# Designing a nanobody against an Acinetobacter DUF2528 family protein

The target is a DUF2528 family protein from Acinetobacter.

Target sequence: MSIWWEIDIKTGIVDHDSISWINDNFEVTEDTVFDLSQDLLQINFKNQKIILDVGWYPDLDANGAFRTELIKDNDWENPIISVESKNIGSLKHDIGRAISDRIYE

Starting nanobody, numbered sequentially along the chain: QVQLQESGGGLVQAGGSLRLSCAASGNTVSNRAMGWYRQAPGKEREFVAGINSLGYTSYADSVKGRFTISRDNAKNTVYLQMNSLKPEDTAVYYCAVARGPYSLSPRSFAYWGQGTQVTVSS

Predicted structure:
Amino acid sequence: MSIWWEIDIKTGIVDHDSISWINDNFEVTEDTVFDLSQDLLQINFKNQKIILDVGWYPDLDANGAFRTELIKDNDWENPIISVESKNIGSLKHDIGRAISDRIYE
Amino acid sequence: QVQLQESGGGLVQAGGSLRLSCAASGNTVSNRAMGWYRQAPGKEREFVAGINSLGYTSYADSVKGRFTISRDNAKNTVYLQMNSLKPEDTAVYYCAVARGPYSLSPRSFAYWGQGTQVTVSS
Repeated sequence: MSIWWEIDIKTGIVDHDSISWINDNFEVTEDTVFDLSQDLLQINFKNQKIILDVGWYPDLDANGAFRTELIKDNDWENPIISVESKNIGSLKHDIGRAISDRIYE
Repeated sequence: QVQLQESGGGLVQAGGSLRLSCAASGNTVSNRAMGWYRQAPGKEREFVAGINSLGYTSYADSVKGRFTISRDNAKNTVYLQMNSLKPEDTAVYYCAVARGPYSLSPRSFAYWGQGTQVTVSS
């Protein structure tokens, strides 16, 4: 089952999700940034030893960004994908593309 | 604010073992990802091992099979059991604690100890 209706997570198992409550109209502001943390989403694709990890960096900084990473073989120092986005639409695109590009059906 | 107290470093002969400990204290320290980095003279600091609140572990290739990271959540303490030590393991070992419980990304590690010296003689 996808996290949002338009994102197919394929074989992924969601280990943590504190971001799917956010709708497409969410804007990051000085007031809303308190809902964002470094640990927003973690999906494990065990058959490929890949973890999708999403956080907001810097913590509690409205001028920060979402960072979407794919981590292969627990090599957190060298993600195979690492991209930034500033809004929910771009974040959904980054997550969907990372999965589409690297995760098998 | 998080305070980190490292212990267990020292001098050991090649093939020997050491166990490093790092106790974390301060506001909101429970259930954070924790790890170890090291820095040899003239080299950049490098990742050694990490463990998150779900028990997922990560190891640098150079230490896999020889080092084991573990944690005691009741004491907010992370351990590094180092076996089969080699001279190239000689470094200052730094305890690191992340801002959150899950990610082991380098960007997540915000709090650092002062380091403990490990010296492995040949």

All structures and effects on binding described here are computed predictions, not laboratory measurements.

1. With Tyr56 to Ile and Pro101 to Arg installed, the nanobody is predicted to be a poorer binder than the starting design. Originally, Tyr56 in CDR2 rests against the target's Asp15 and hydrogen bonds to it, while Pro101 in CDR3 lies against the target's Asp39. Isoleucine cannot make that side-chain bond, but the variant has no reliable modelled placement, and neither substitution can be blamed alone. The starting design stays.

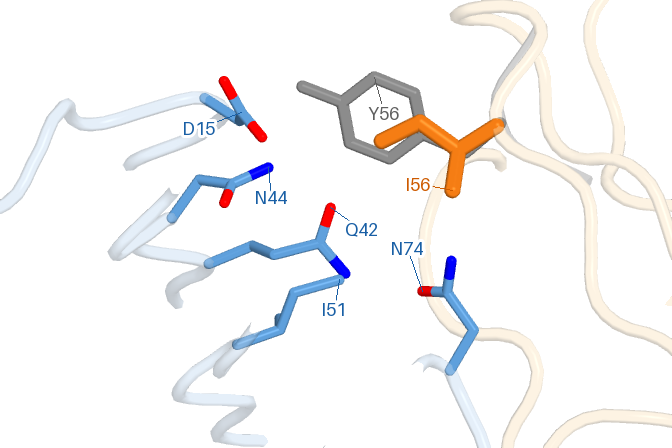
Tyr56 to Ile, with the old side chain in gray, the new one in orange, and target residues including Asp15, Asn44 and Ile51 in blue. Each close-up shows one of several predicted models, with close polar atoms joined by dashes; only those that persist from model to model count as bonds in the text.

2. After Leu104 to Phe and Ser108 to Leu, both in CDR3, the modelled interface is far less stable. In the starting design, Leu104 sits against the target's Trp76 and Ser108 hydrogen bonds to the target's Tyr57. Both replacements are bulkier, so crowding is a possible cause, though no dependable complex emerges to show it.

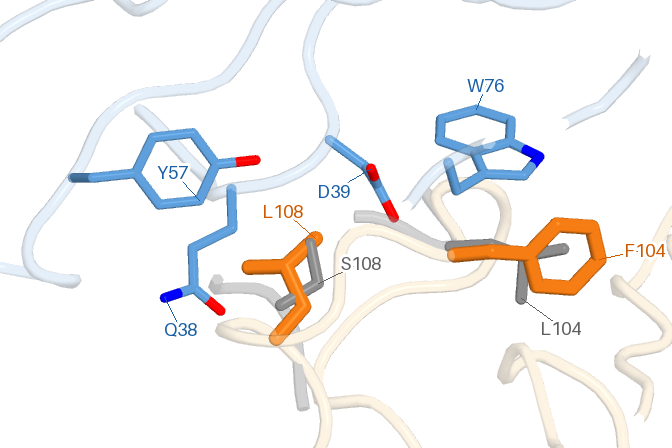
Leu104 to Phe and Ser108 to Leu, with the target's Gln38, Asp39, Tyr57 and Trp76.

3. Relative to the starting design, Gly100 to Pro greatly weakens the predicted association. This CDR3 glycine only grazes the target's Gln38 and Asp39, so there is little direct contact to lose. Loop shape is a likelier explanation: glycine allows backbone angles that other residues disfavor, and proline is especially restrictive.

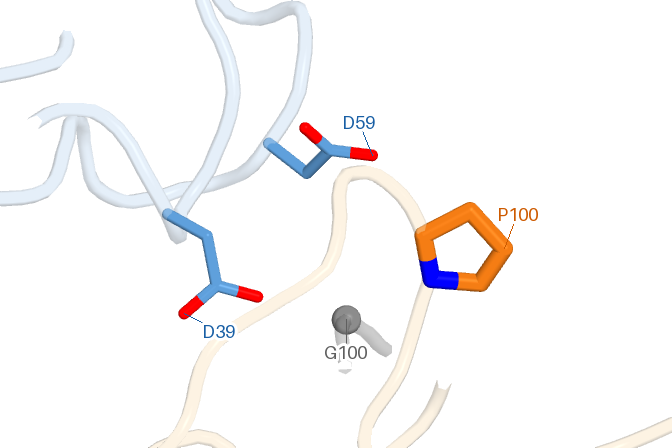
Gly100 to Pro, overlaid on the earlier design's pose, with the target's Asp39 and Asp59.

4. Carrying Gly100 to Asn and Tyr102 to Arg, the nanobody is expected to be a much poorer binder. Tyr102 in CDR3 had leaned on the target's His16 and Asp39, with a backbone hydrogen bond to the latter. Arginine might seem a natural partner for aspartate, yet the variant finds no clear position on the target. Losing the aromatic ring, the flexible glycine or both could be responsible.

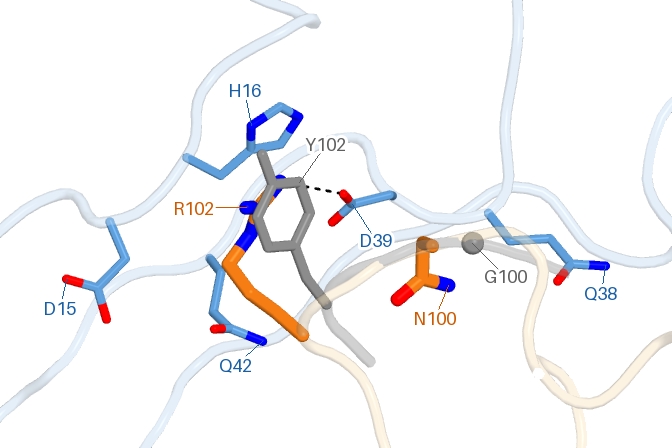
Gly100 to Asn and Tyr102 to Arg, with target residues including Asp15, His16 and Asp39.

5. The interface after Pro106 to Ile and Arg107 to Ser is predicted to be far less stable. In the starting CDR3, Pro106 touches the target's Glu77, while Arg107 lies along the target's Tyr57 and Arg67 and forms a salt bridge with its Glu69. Serine removes a positive charge from beside the like-charged Arg67, but also gives up the bridge and the long packing surface. That may be a bad trade, although the proline's loss could matter too.

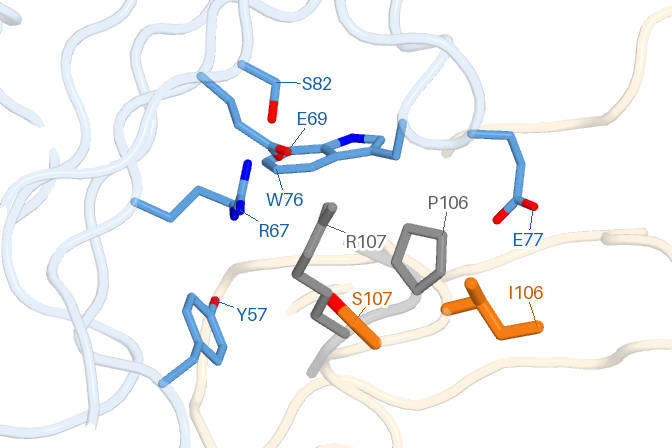
Pro106 to Ile and Arg107 to Ser, overlaid on the earlier pose, with target residues including Tyr57, Arg67, Glu69 and Glu77.

6. Compared with the starting design, Tyr56 to Asn with Leu104 to Tyr sharply weakens the computed association. The old side chains met the target's Asp15 and Trp76, respectively. Asparagine has less reach than tyrosine, and a large ring with a polar tip may fit poorly where leucine sat. With no trustworthy structure for this complex, both ideas remain inferences.

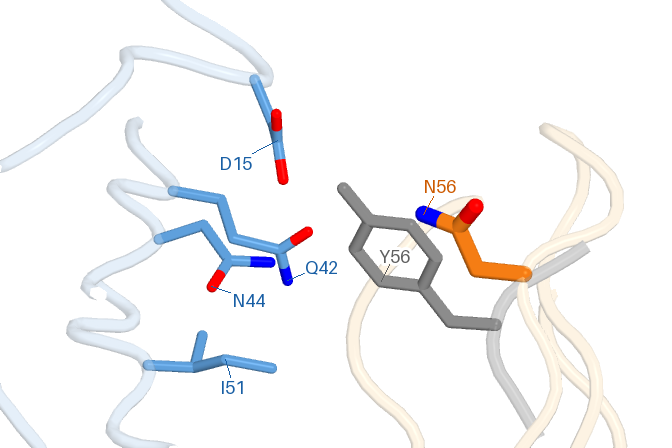
Tyr56 to Asn, with the target's Asp15, Gln42, Asn44 and Ile51.

7. With Leu104 to Phe and Arg107 to Tyr in place, predicted binding is far worse. Tyrosine cannot replace the salt bridge from Arg107 to the target's Glu69, and phenylalanine changes the shape presented to the target's Trp76. Aromatic residues at position 104 have repeatedly accompanied large losses, but always alongside another substitution. The starting design remains the best design so far.

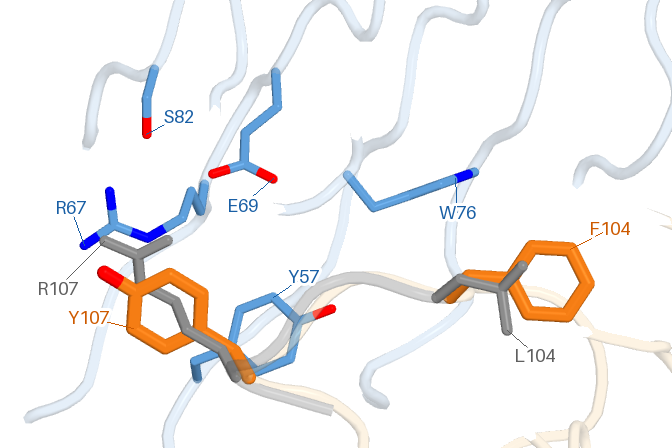
Leu104 to Phe and Arg107 to Tyr, with target residues including Tyr57, Arg67, Glu69 and Trp76.

8. After Pro101 to Tyr, the modelled interface is more stable. Where proline simply rested against the target's Asp39, Tyr101 makes a backbone hydrogen bond to it, and the binder's Ser108 gains a hydrogen bond to the target's Gln38. Proline lacks a backbone NH, so replacing it plausibly supplies a donor for the aspartate, though the identity of the new side chain may matter as well. Tyr101 is carried forward.

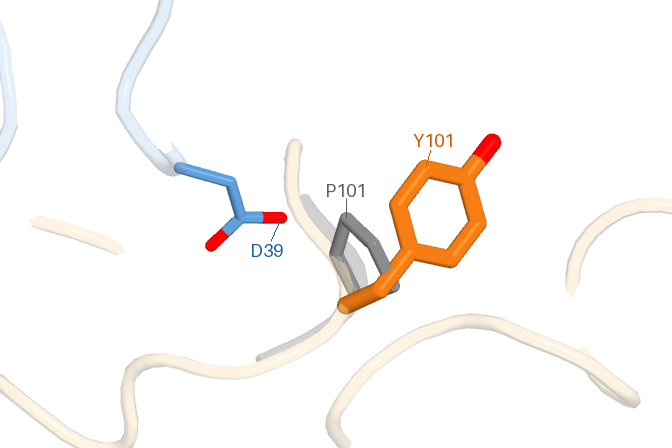
Pro101 to Tyr, with the target's Asp39.

9. Relative to the best design so far, Ser103 to His greatly weakens the predicted association. Ser103 in CDR3 hydrogen bonds to the target's Asp53 and, through its backbone, to the target's Asp39. A small hydroxyl seems well suited to this acidic spot, and a histidine ring probably cannot meet the same geometry. The variant has no well-defined binding position and is dropped.

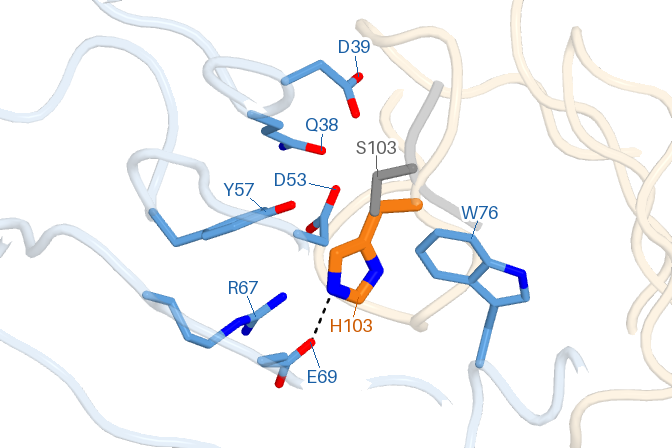
Ser103 to His, with target residues including Asp39, Asp53, Tyr57 and Trp76.

10. With Leu54 to Phe and Tyr102 to Gln installed, the nanobody is expected to bind far less well. Leu54 in CDR2 had rested on the target's Asp15, while Tyr102 lay against the target's His16 and Asp39 and made backbone hydrogen bonds to its Asp39 and Gln42. Glutamine could in principle keep backbone bonds, which casts suspicion on the missing ring, but the effect of Phe54 cannot be separated out.

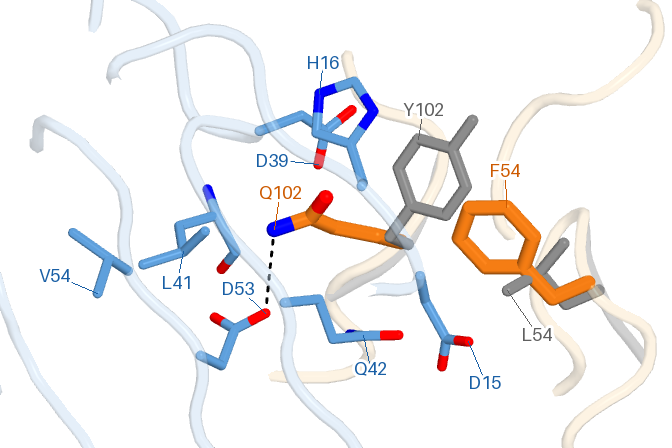
Leu54 to Phe and Tyr102 to Gln, with target residues including Asp15, His16, Asp39 and Gln42.

11. The interface after Leu54 to Tyr and Tyr56 to Ile is computed to be more stable. Previously, both positions packed against the target's Asp15, and Tyr56 also touched the target's Ile51 and hydrogen bonded to its Asp15 and Asn44. Now Tyr54 only brushes the target's Asp15 and His16, and Ile56 its Ile51 and Asn74. Meanwhile, the binder's Tyr102 trades packing against the target's His16 and Asp39 for its Asp15 and Gln42, gaining a hydrogen bond to Asp15, and the binder's Arg99 stops packing against the target's Gln38. The CDR2 pair may help by letting Tyr102 settle differently. Both substitutions are kept, although Ile56 was part of a losing pair in variant 1.

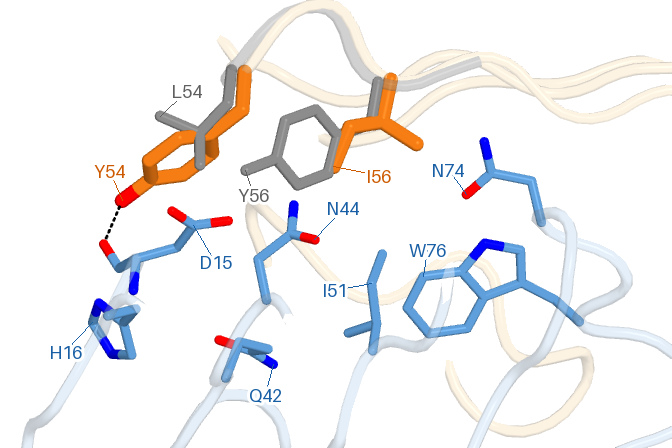
Leu54 to Tyr and Tyr56 to Ile, with target residues including Asp15, His16, Asn44, Ile51 and Asn74.

12. Against the best design so far, Tyr101 to Leu with Tyr102 to His severely weakens the predicted association. Both tyrosines had made backbone hydrogen bonds to the target's Asp39. Tyr102 also nestled among the target's Asp15, Gln42, Ile51 and Trp76, hydrogen bonding to Asp15. The shorter histidine may be unable to span that site, though Leu101 could share the blame, and the variant yields no convincing complex to inspect.

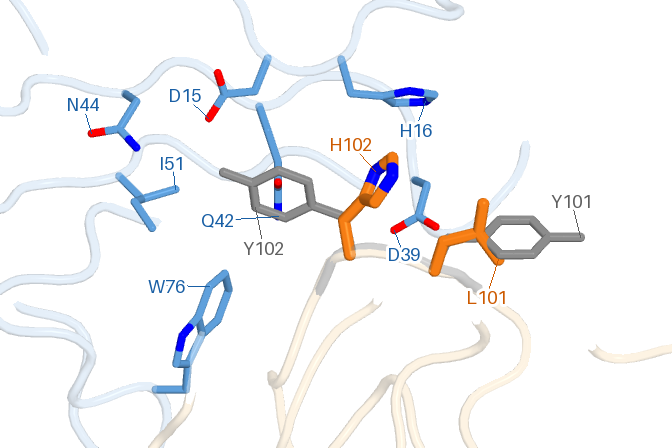
Tyr101 to Leu and Tyr102 to His, with target residues including Asp15, Asp39, Gln42, Ile51 and Trp76.

13. With Asn31 to Ser, the nanobody is predicted to be a roughly equivalent binder. Neither residue at this CDR1 position keeps in contact with the target, which fits a neutral result. The binder's Arg99 regains its packing against the target's Gln38 without evident benefit, and Asn31 stays.

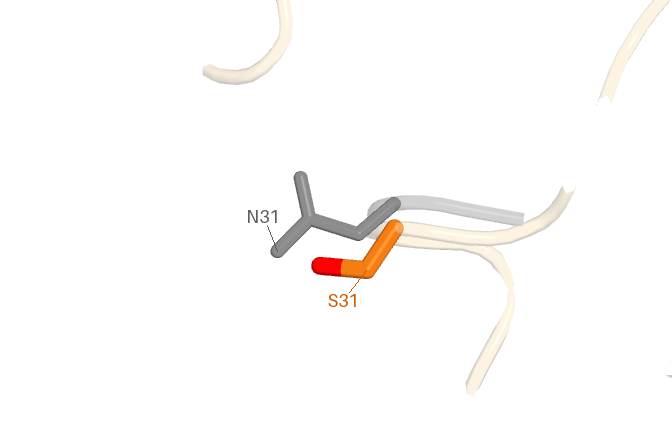
Asn31 to Ser, with no target residue near enough to be drawn.

14. After Ala98 to Ile, the modelled interface is far less stable. Ala98 in CDR3 makes only glancing contact with the target's Gln38, so lost contacts hardly explain the result. A bulky, branched side chain may crowd its surroundings or shift the loop, but the variant cannot be placed reliably enough to tell. Alanine is retained.

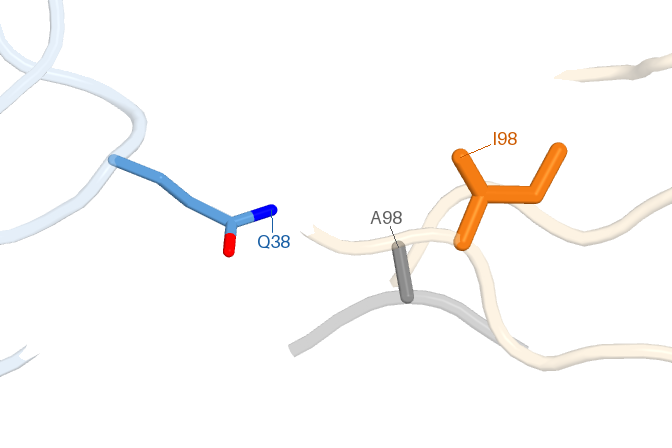
Ala98 to Ile, overlaid on the earlier design's pose, with the target's Gln38.

15. Relative to the best design so far, Thr28 to Asn, Ser53 to Asn and Ser108 to Ala together strengthen the predicted association. Binder positions 28 in CDR1 and 53 in CDR2 have no lasting contact with the target before or after. At position 108, serine's hydrogen bond to the target's Tyr57 gives way to a backbone hydrogen bond between alanine and the target's Gln38. This suggests that the hydroxyl is dispensable if the residue stays small, but the gain cannot be assigned to any one substitution. All three are carried forward.

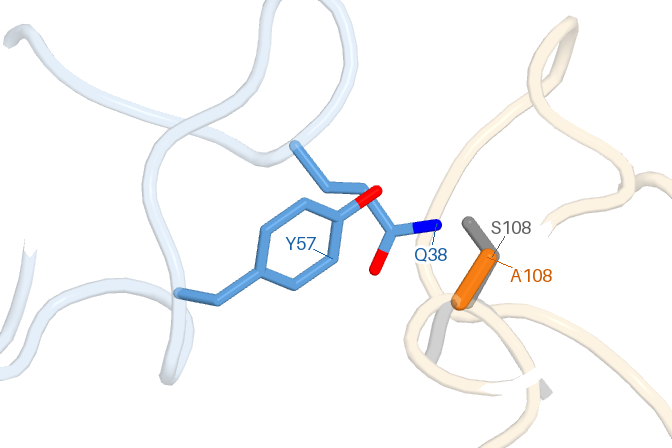
Ser108 to Ala, with the target's Gln38 and Tyr57.

16. With Tyr101 to Arg installed, the nanobody is expected to be a poorer binder. Arg101 keeps the backbone hydrogen bond to the target's Asp39, and the binder's Arg99 gains packing against the target's Gln38, so the contacts do not explain the decline. Arginine here also featured in variant 1, and a nearby aspartate seems insufficient reason to add positive charge. Tyr101 stays.

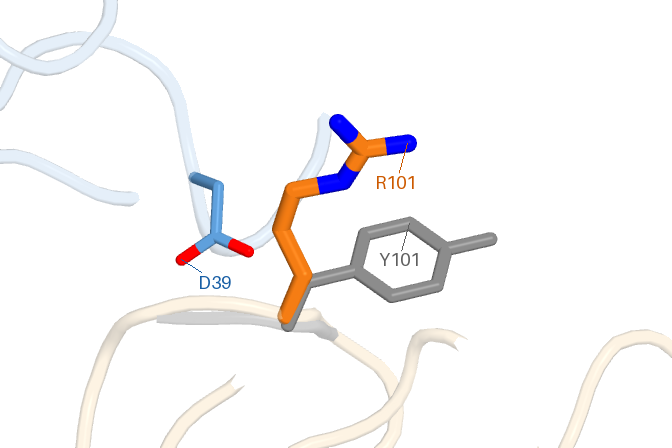
Tyr101 to Arg, with the target's Asp39.

The best design overall is variant 15, which is predicted to bind far better than the start and has a well-defined modelled interface. It carries Thr28 to Asn, Ser53 to Asn, Leu54 to Tyr, Tyr56 to Ile, Pro101 to Tyr and Ser108 to Ala.

Final sequence: QVQLQESGGGLVQAGGSLRLSCAASGNNVSNRAMGWYRQAPGKEREFVAGINNYGITSYADSVKGRFTISRDNAKNTVYLQMNSLKPEDTAVYYCAVARGYYSLSPRAFAYWGQGTQVTVSS

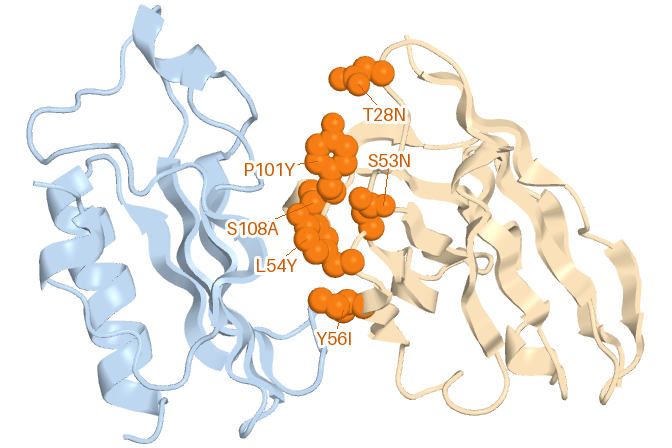
The whole final complex, with the target in pale blue, the binder in pale orange and the side chains that differ from the start as orange spheres.

Against this target, the predictions favor an interface carried by CDR3, with the backbone of binder residues 101 to 103 hydrogen bonding to the target's Asp39. Position 101 does better with tyrosine than with proline or arginine. Position 102 appears to want tyrosine too, its ring among the target's Gln42, Ile51 and Trp76 and its hydroxyl reaching the target's Asp15. At 103, a small serine suits the target's Asp53.

Further along the loop, the favored design keeps the aliphatic Leu104 on the target's Trp76, Pro106 on its Glu77 and the positive Arg107 paired with its Glu69, although these were only ever changed in combination. A small Ala108 offers its backbone to the target's Gln38. The binder's Phe47, Ser58 and Arg99, never varied, add support at the target's Glu77, Asn74 and Asp59, respectively. In CDR2, the lightly touching pair of Tyr54 and Ile56 is preferred to the original residues.

The predictions argue most directly against added bulk at binder positions 98 and 103, proline at 100 and arginine at 101. With less certainty, they also disfavor aromatic rings at 104, leucine at 108 and replacing Tyr102 or Arg107. Although the site is rich in acidic residues, no variant that adds an arginine improves predicted binding, so well-placed hydrogen bonds and a close fit seem to matter more than extra positive charge.